Side-chain changes in a nanobody modelled against a PqqD family protein

The starting design was a nanobody (VHH) that sat with its CDR3 loop along a strand of the target and against a neighbouring helix. The target was a PqqD family protein of the HPr-rel-A system from Aquisalimonas, possibly a single domain of it. All structures and binding effects here were computed, and none has been tested by experiment.

Target sequence: MNYRVVPESMVTAWAGNRLLVFLRDEESTHLLSPEAGLSLSVLVERAGFPLGAGDVARAWPGGAPPPHQGELLQLLEGLARAGIIEQCPRH

Starting nanobody sequence: QVQLVESGGGLVQAGDSLRLSCAASGRIFGTDLMAWFRQAPGKEREFVAAIDRSSDITYYADSVRGRFTISKDNAKNTVNLRMNSLKSEDTAIYYCAAITSYLGVINLRRPSPAYWGQGTQVTVSS

Numbering runs sequentially along each chain and follows no antibody scheme. In CDR3, binder Gly104, Ile106 and Leu108 formed backbone-to-backbone hydrogen bonds with target Ser33, Leu31 and Thr29, respectively. Binder Val105 nestled among target His30, Leu32 and Leu79, while binder Tyr102 and Leu103 met the helix at Arg81 and Gly78. From CDR1 and CDR2, binder Leu33 and Tyr59 covered target Leu31, and binder Asp52 formed a salt bridge with target Arg18. All changes were in the binder, and each variant was built on and compared with the baseline, the best design up to that point.

1. Put simply, D32R made the binder stick far less tightly in the prediction. Binder Asp32 had lain at the edge of target Arg18, and with arginine there the complex could not be modelled reliably. A positive side chain beside Arg18 would plausibly be repelled.

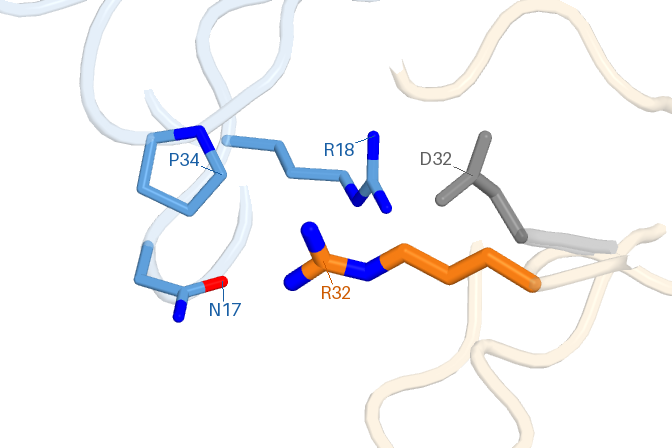
D32R superposed on the baseline pose near target Asn17, Arg18 and Pro34, with the old side chain gray, the new one orange and target residues blue. In every panel, a dashed line is a polar contact in that particular model; the discussion ignores those that don't recur across predictions.

2. Under L33R+I57R+L108Y, predicted affinity went down sharply. Binder Leu33 and Leu108 had both rested on target Leu31, and binder Ile57 on target Gly16. No dependable arrangement emerged for the variant. Charge or extra bulk around the nonpolar Leu31 may have been responsible, but the changes were not separated.

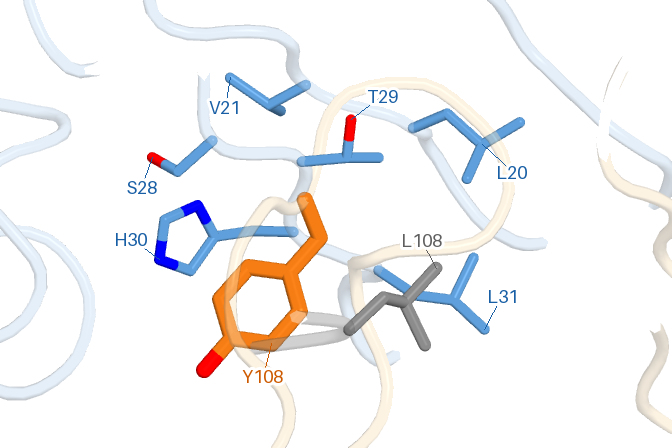
L108Y superposed on the baseline pose, with target Leu20, Thr29 and Leu31.

3. For D52F, the computed call was that binding was far down. Phenylalanine could not replace the salt bridge from binder Asp52 to target Arg18, and the binder's placement became uncertain. This suggested that the position needed an acid, had little room for a ring, or both.

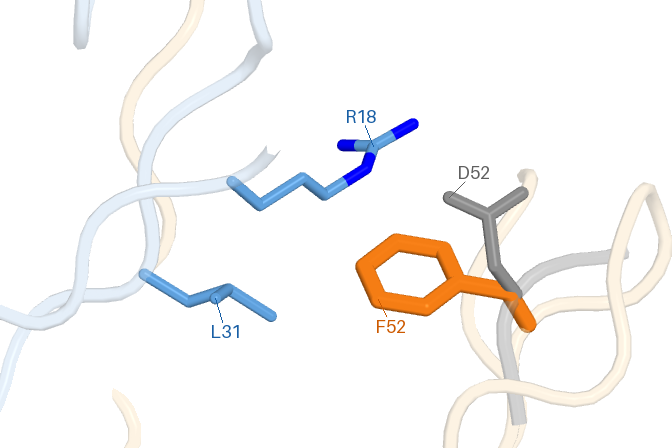
D52F beside target Arg18 and Leu31.

4. The binder bearing I57V+L103F was predicted to engage the target about as tightly as the baseline, which was retained. Binder Val57 lost the contact with target Gly16, Phe103 leaned on target Gln74 instead of Gly78, and binder Tyr102 gained a hydrogen bond to target Arg81. The helix surface apparently had room for an aromatic ring.

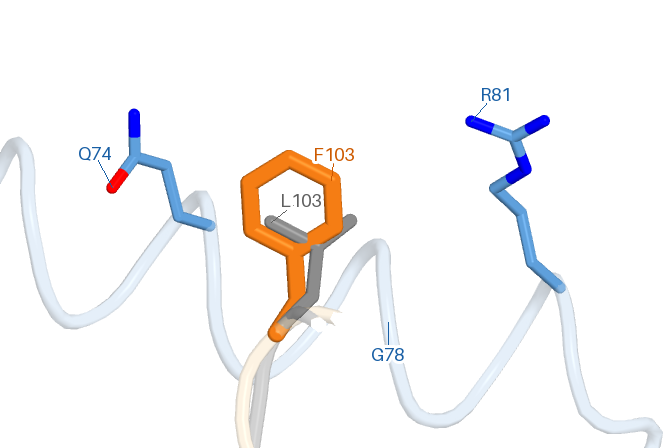
L103F with target Gln74, Gly78 and Arg81.

5. The Y59F+I106R variant engaged the target far less strongly than the baseline in the modelling, and its position could not be established. Binder Tyr59 had touched target Ala15, Arg18 and Leu31, and Ile106 had paired with the Leu31 backbone. Either the lost hydroxyl or a positive charge introduced near target Arg18 could have been at fault.

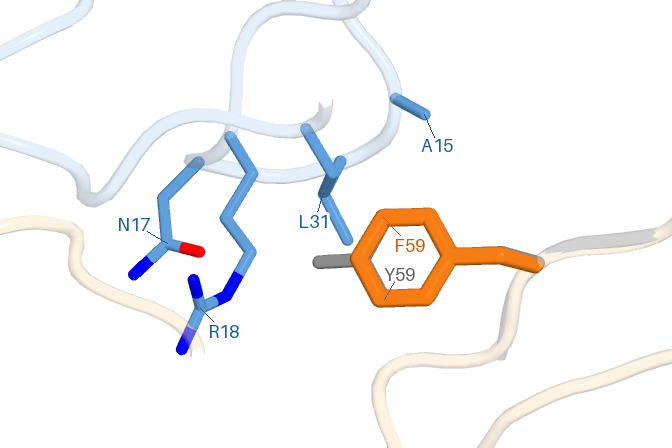
Y59F superposed on the baseline pose, with target Ala15, Arg18 and Leu31.

6. Predicted binding under I106V was severely impaired. Binder Val106 kept the backbone hydrogen bond to target Leu31, so the contacts did not explain the loss. Valine is one methylene smaller than isoleucine, and the position may depend on an exact fit.

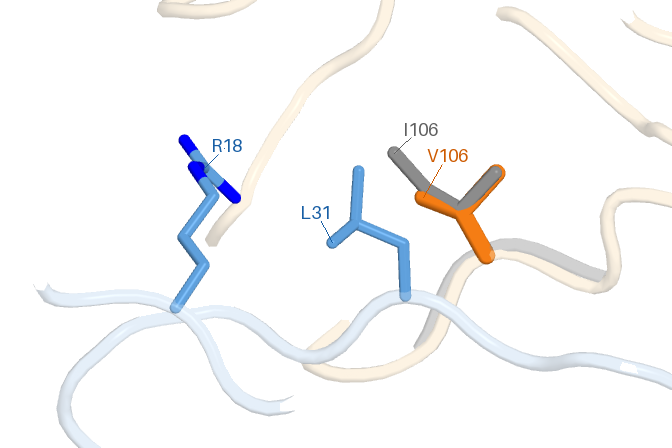
I106V near target Arg18 and Leu31.

7. Put simply, Y102D+G104I made the modelled binder stick less tightly. Binder Ile104 kept the backbone bond to target Ser33 and reached Leu75 and Gly78, while binder Val105 gained target Ala82 and Ile84. However, binder Leu103 left Gly78, and Asp102 lost the contact that tyrosine had made with target Arg81. A side chain in place of glycine may have shifted the loop along the helix.

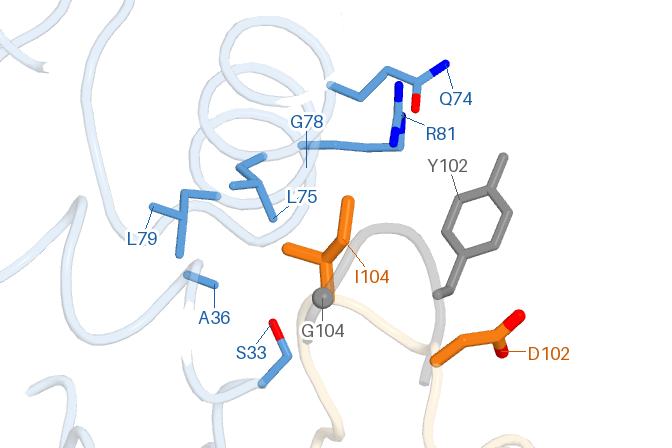
G104I and Y102D with target Ser33, Leu75, Gly78 and Arg81.

8. Under I57V+N107S, predicted affinity held roughly steady, and the baseline stayed. Binder Val57 met target Ala15 instead of Gly16, and Ser107 only grazed target Thr29 and His30, where asparagine had lain against His30. Binder Asp32 gained a salt bridge to target Arg18 and Tyr59 reached target Leu20, but binder Leu108 lost its side-chain contact with target Leu31. These shifts may have cancelled out.

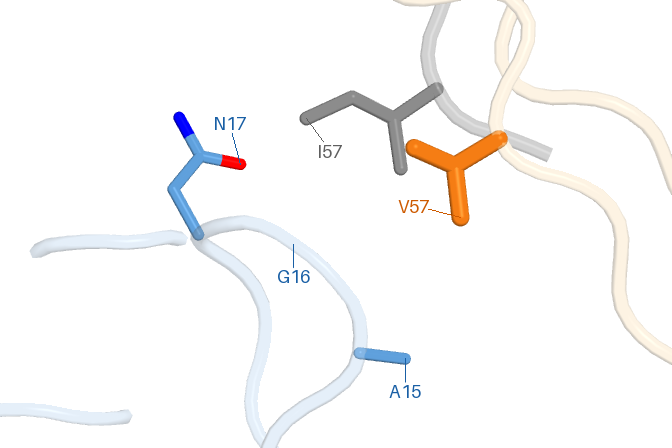
I57V beside target Ala15, Gly16 and Asn17.

9. The computed call for G104F was a steep drop in binding. Binder Gly104 had hydrogen-bonded to the backbone of target Ser33, and with phenylalanine no trustworthy complex was obtained. As with isoleucine in variant 7, the space between Ser33 and the helix seemed poorly suited to a bulky side chain.

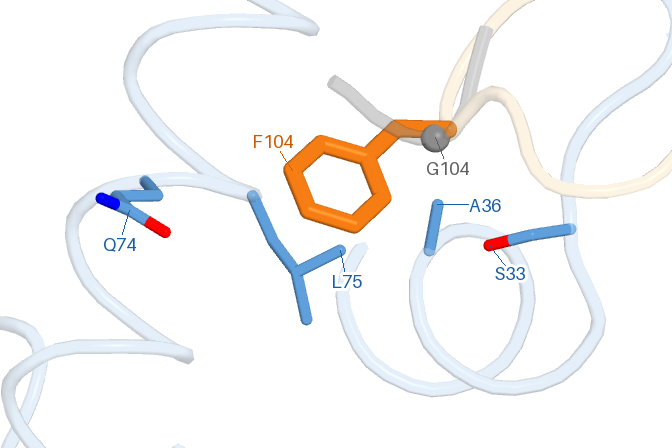
G104F among target Ser33, Ala36, Gln74 and Leu75.

10. The binder bearing Y102E was expected to engage the target about as tightly as the baseline, and it was not carried forward. Binder Glu102 formed a salt bridge with target Arg81, against which the tyrosine had rested. An exposed ion pair competes with water, so it may have been worth little more than the ring contact it replaced.

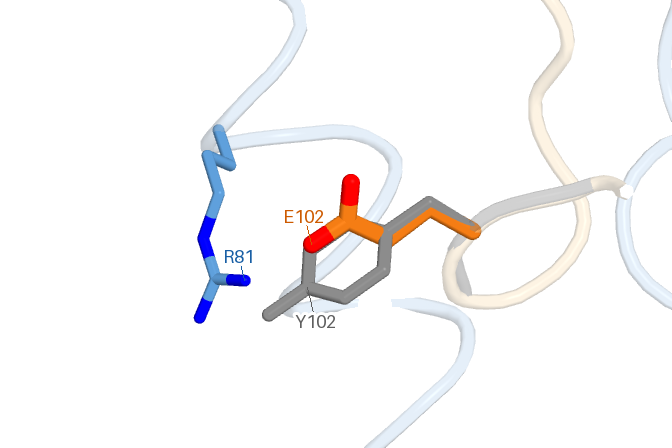
Y102E with target Arg81.

11. The I57E+L103V variant was predicted to engage the target far less strongly than the baseline. Binder Ile57 and Leu103 had touched target Gly16 and Gly78, respectively, and the variant had no well-defined placement. Valine may have been too short to reach the helix, or the new charge unwelcome near Gly16.

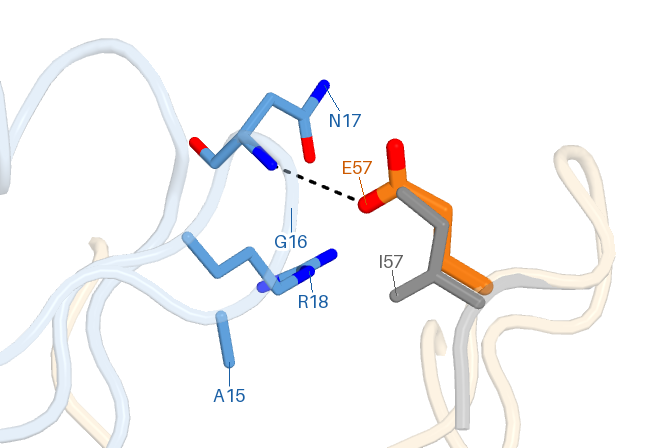
I57E with target Ala15, Gly16, Asn17 and Arg18.

12. Modelled binding under Y102I+I106R+R109F was greatly impaired, leaving the geometry unresolved. The changes removed the binder's tyrosine at target Arg81, its isoleucine at target Leu31, and an arginine that had skimmed target Glu26, Glu27 and Thr29. I106R was shared with variant 5, which made it a suspect, although it was never tried alone.

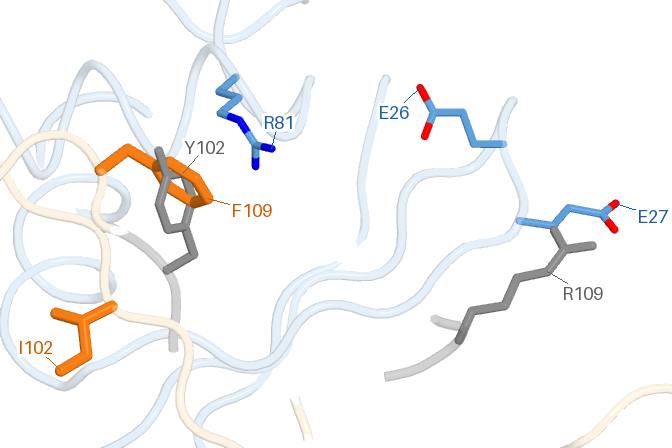
Y102I and R109F superposed on the baseline pose, with target Glu26, Glu27 and Arg81.

13. Put simply, I57S+Y59M was predicted to make the binder stick far less tightly. No reliable complex remained once these CDR2 side chains were replaced. Flexible methionine may have been a poor substitute for the flat ring of binder Tyr59 across target Ala15, Arg18 and Leu31, though serine's loss of bulk near target Gly16 could also have mattered.

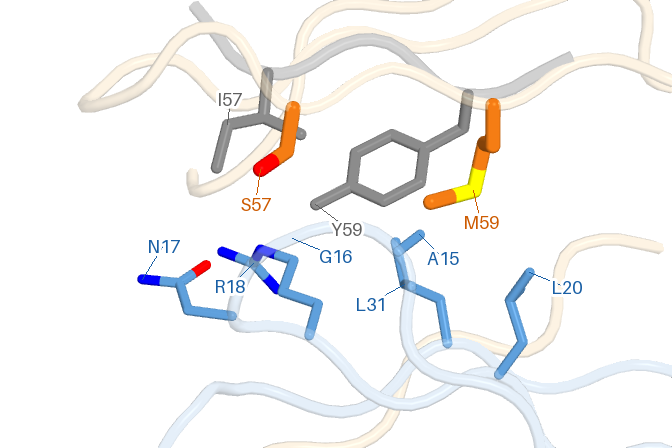
Y59M and I57S with target Ala15, Gly16, Arg18 and Leu31.

14. Under Y102D+R109D, predicted affinity went up, and this variant became the baseline. Binder Asp102 formed a salt bridge with target Arg81, which it had not done alongside Ile104 in variant 7. Binder Asp109 hydrogen-bonded to the backbone of target Thr29, replacing the arginine's glancing contacts, and binder Leu103 gained target Glu77. A short carboxylate suits a backbone amide, which may have outweighed the nearby negative charges of target Glu26 and Glu27. Neither change was tried alone.

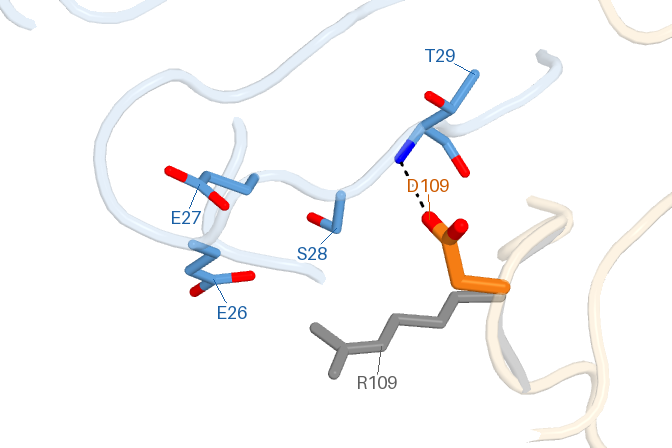
R109D with target Glu26, Glu27, Ser28 and Thr29.

15. For D52S+I57L+L103N, the computed call was that binding fell far below the new baseline. Binder Ser52 lost the salt bridge to target Arg18, and Leu57 left target Gly16 and just brushed Asn17. Binder Asn103 kept only target Gln74, whereas leucine had also covered Glu77 and Gly78. Losses at both the charged site and the helix probably contributed.

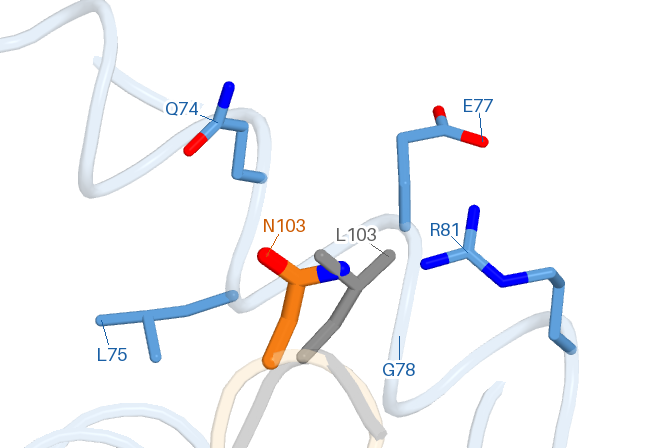
L103N with target Gln74, Glu77 and Gly78.

16. The binder bearing I28L+T31I+D52E was predicted to engage the target more tightly than the baseline, and replaced it. Binder Glu52 kept the salt bridge to target Arg18 and also lay against that residue, plausibly because of its extra methylene. Binder positions 28 and 31 made no persistent target contact before or after. Glu52 was therefore the most direct explanation, but effects on the shape of CDR1 could not be excluded.

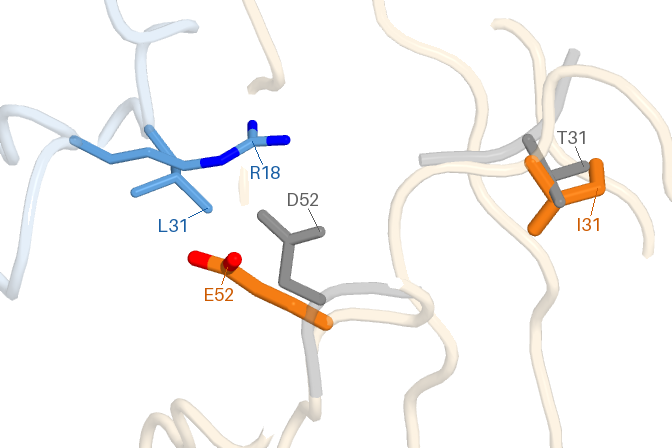
D52E and T31I, with target Arg18 and Leu31.

17. The I57N variant engaged the target more strongly than the baseline in the prediction and was carried forward. Binder Ile57 had by then only skirted target Ala15 and Gly16, and Asn57 lightly touched target Asn17, while binder Asn107 lost a hydrogen bond to target His30. These contacts did not account for the gain. A neutral amide may have suited this marginal position better than a hydrophobic group.

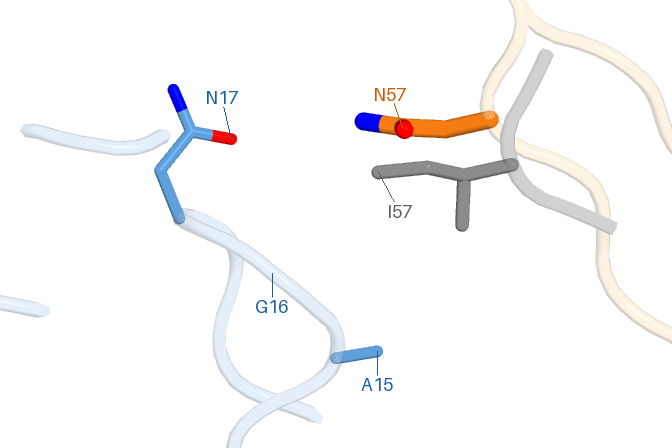
I57N beside target Ala15, Gly16 and Asn17.

18. Predicted binding under L33R+Y59F+L108I was heavily impaired, and the binder could not be placed with confidence. All the replaced binder residues had rested on target Leu31, and Leu108 had also paired with the backbone of target Thr29. As in variant 2, arginine at position 33 may have put a charge against a nonpolar patch, though its effect was not isolated.

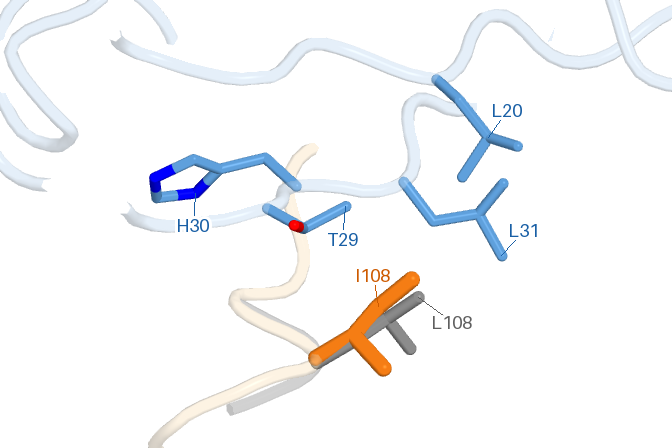
L108I with target Leu20, Thr29, His30 and Leu31.

19. Put simply, D32N+I106L+L108Y made the binder stick far less tightly in the modelling, with no credible arrangement on the target. Binder Asp32 had formed a salt bridge with target Arg18 in this baseline, which neutral asparagine could not do. The other changes reshaped side chains on the CDR3 stretch paired with target Leu31 and Thr29. Any of these could have contributed.

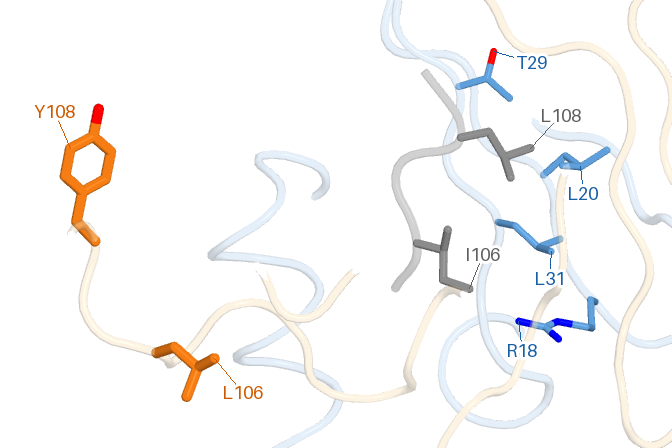
L108Y and I106L superposed on the baseline pose, with target Arg18, Leu20, Thr29 and Leu31.

The best design overall was variant 17, which differed from the start by I28L+T31I+D52E+I57N+Y102D+R109D. It was predicted to bind far better than the starting design, and its interface was modelled with confidence.

Final nanobody sequence: QVQLVESGGGLVQAGDSLRLSCAASGRLFGIDLMAWFRQAPGKEREFVAAIERSSDNTYYADSVRGRFTISKDNAKNTVNLRMNSLKSEDTAIYYCAAITSDLGVINLDRPSPAYWGQGTQVTVSS

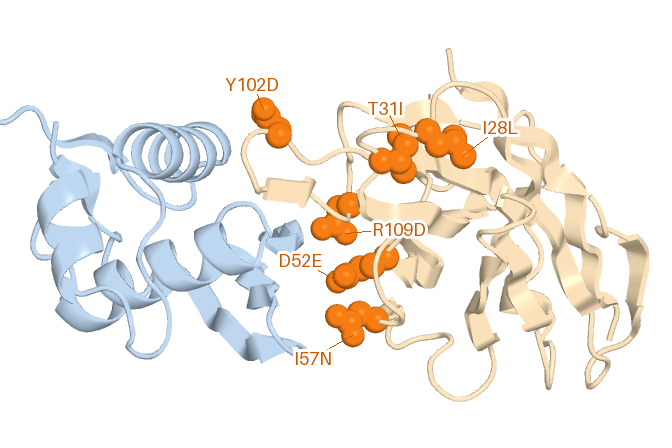
The final complex, with the target pale blue, the binder pale orange and side chains that differ from the start as orange spheres.

For this target, the predictions favored a CDR3 that paired its backbone with target Thr29, Leu31 and Ser33, keeping glycine at binder position 104, isoleucine at 106 and leucine at 108. Nonpolar and aromatic side chains carried the rest of the core: binder Leu33 and Tyr59 joined Leu108 over target Leu31, and Val105, never varied, lay among target His30, Leu32 and Leu79. At binder position 103, leucine covered the helix and phenylalanine appeared tolerable.

Around this core, the predictions favored acids: binder Asp32 and Glu52 at target Arg18, Asp102 at target Arg81, and Asp109 at the Thr29 backbone, although the new acids improved predicted binding only in combinations. Asparagine was preferred at the peripheral position 57. The changes to avoid, on these predictions, were positive charge near target Arg18, loss of the acid at binder position 52, bulk at 104, and even shortening Ile106 to valine. Every variant that altered binder Leu33, Tyr59 or Leu108 also fared much worse, though always with other changes present.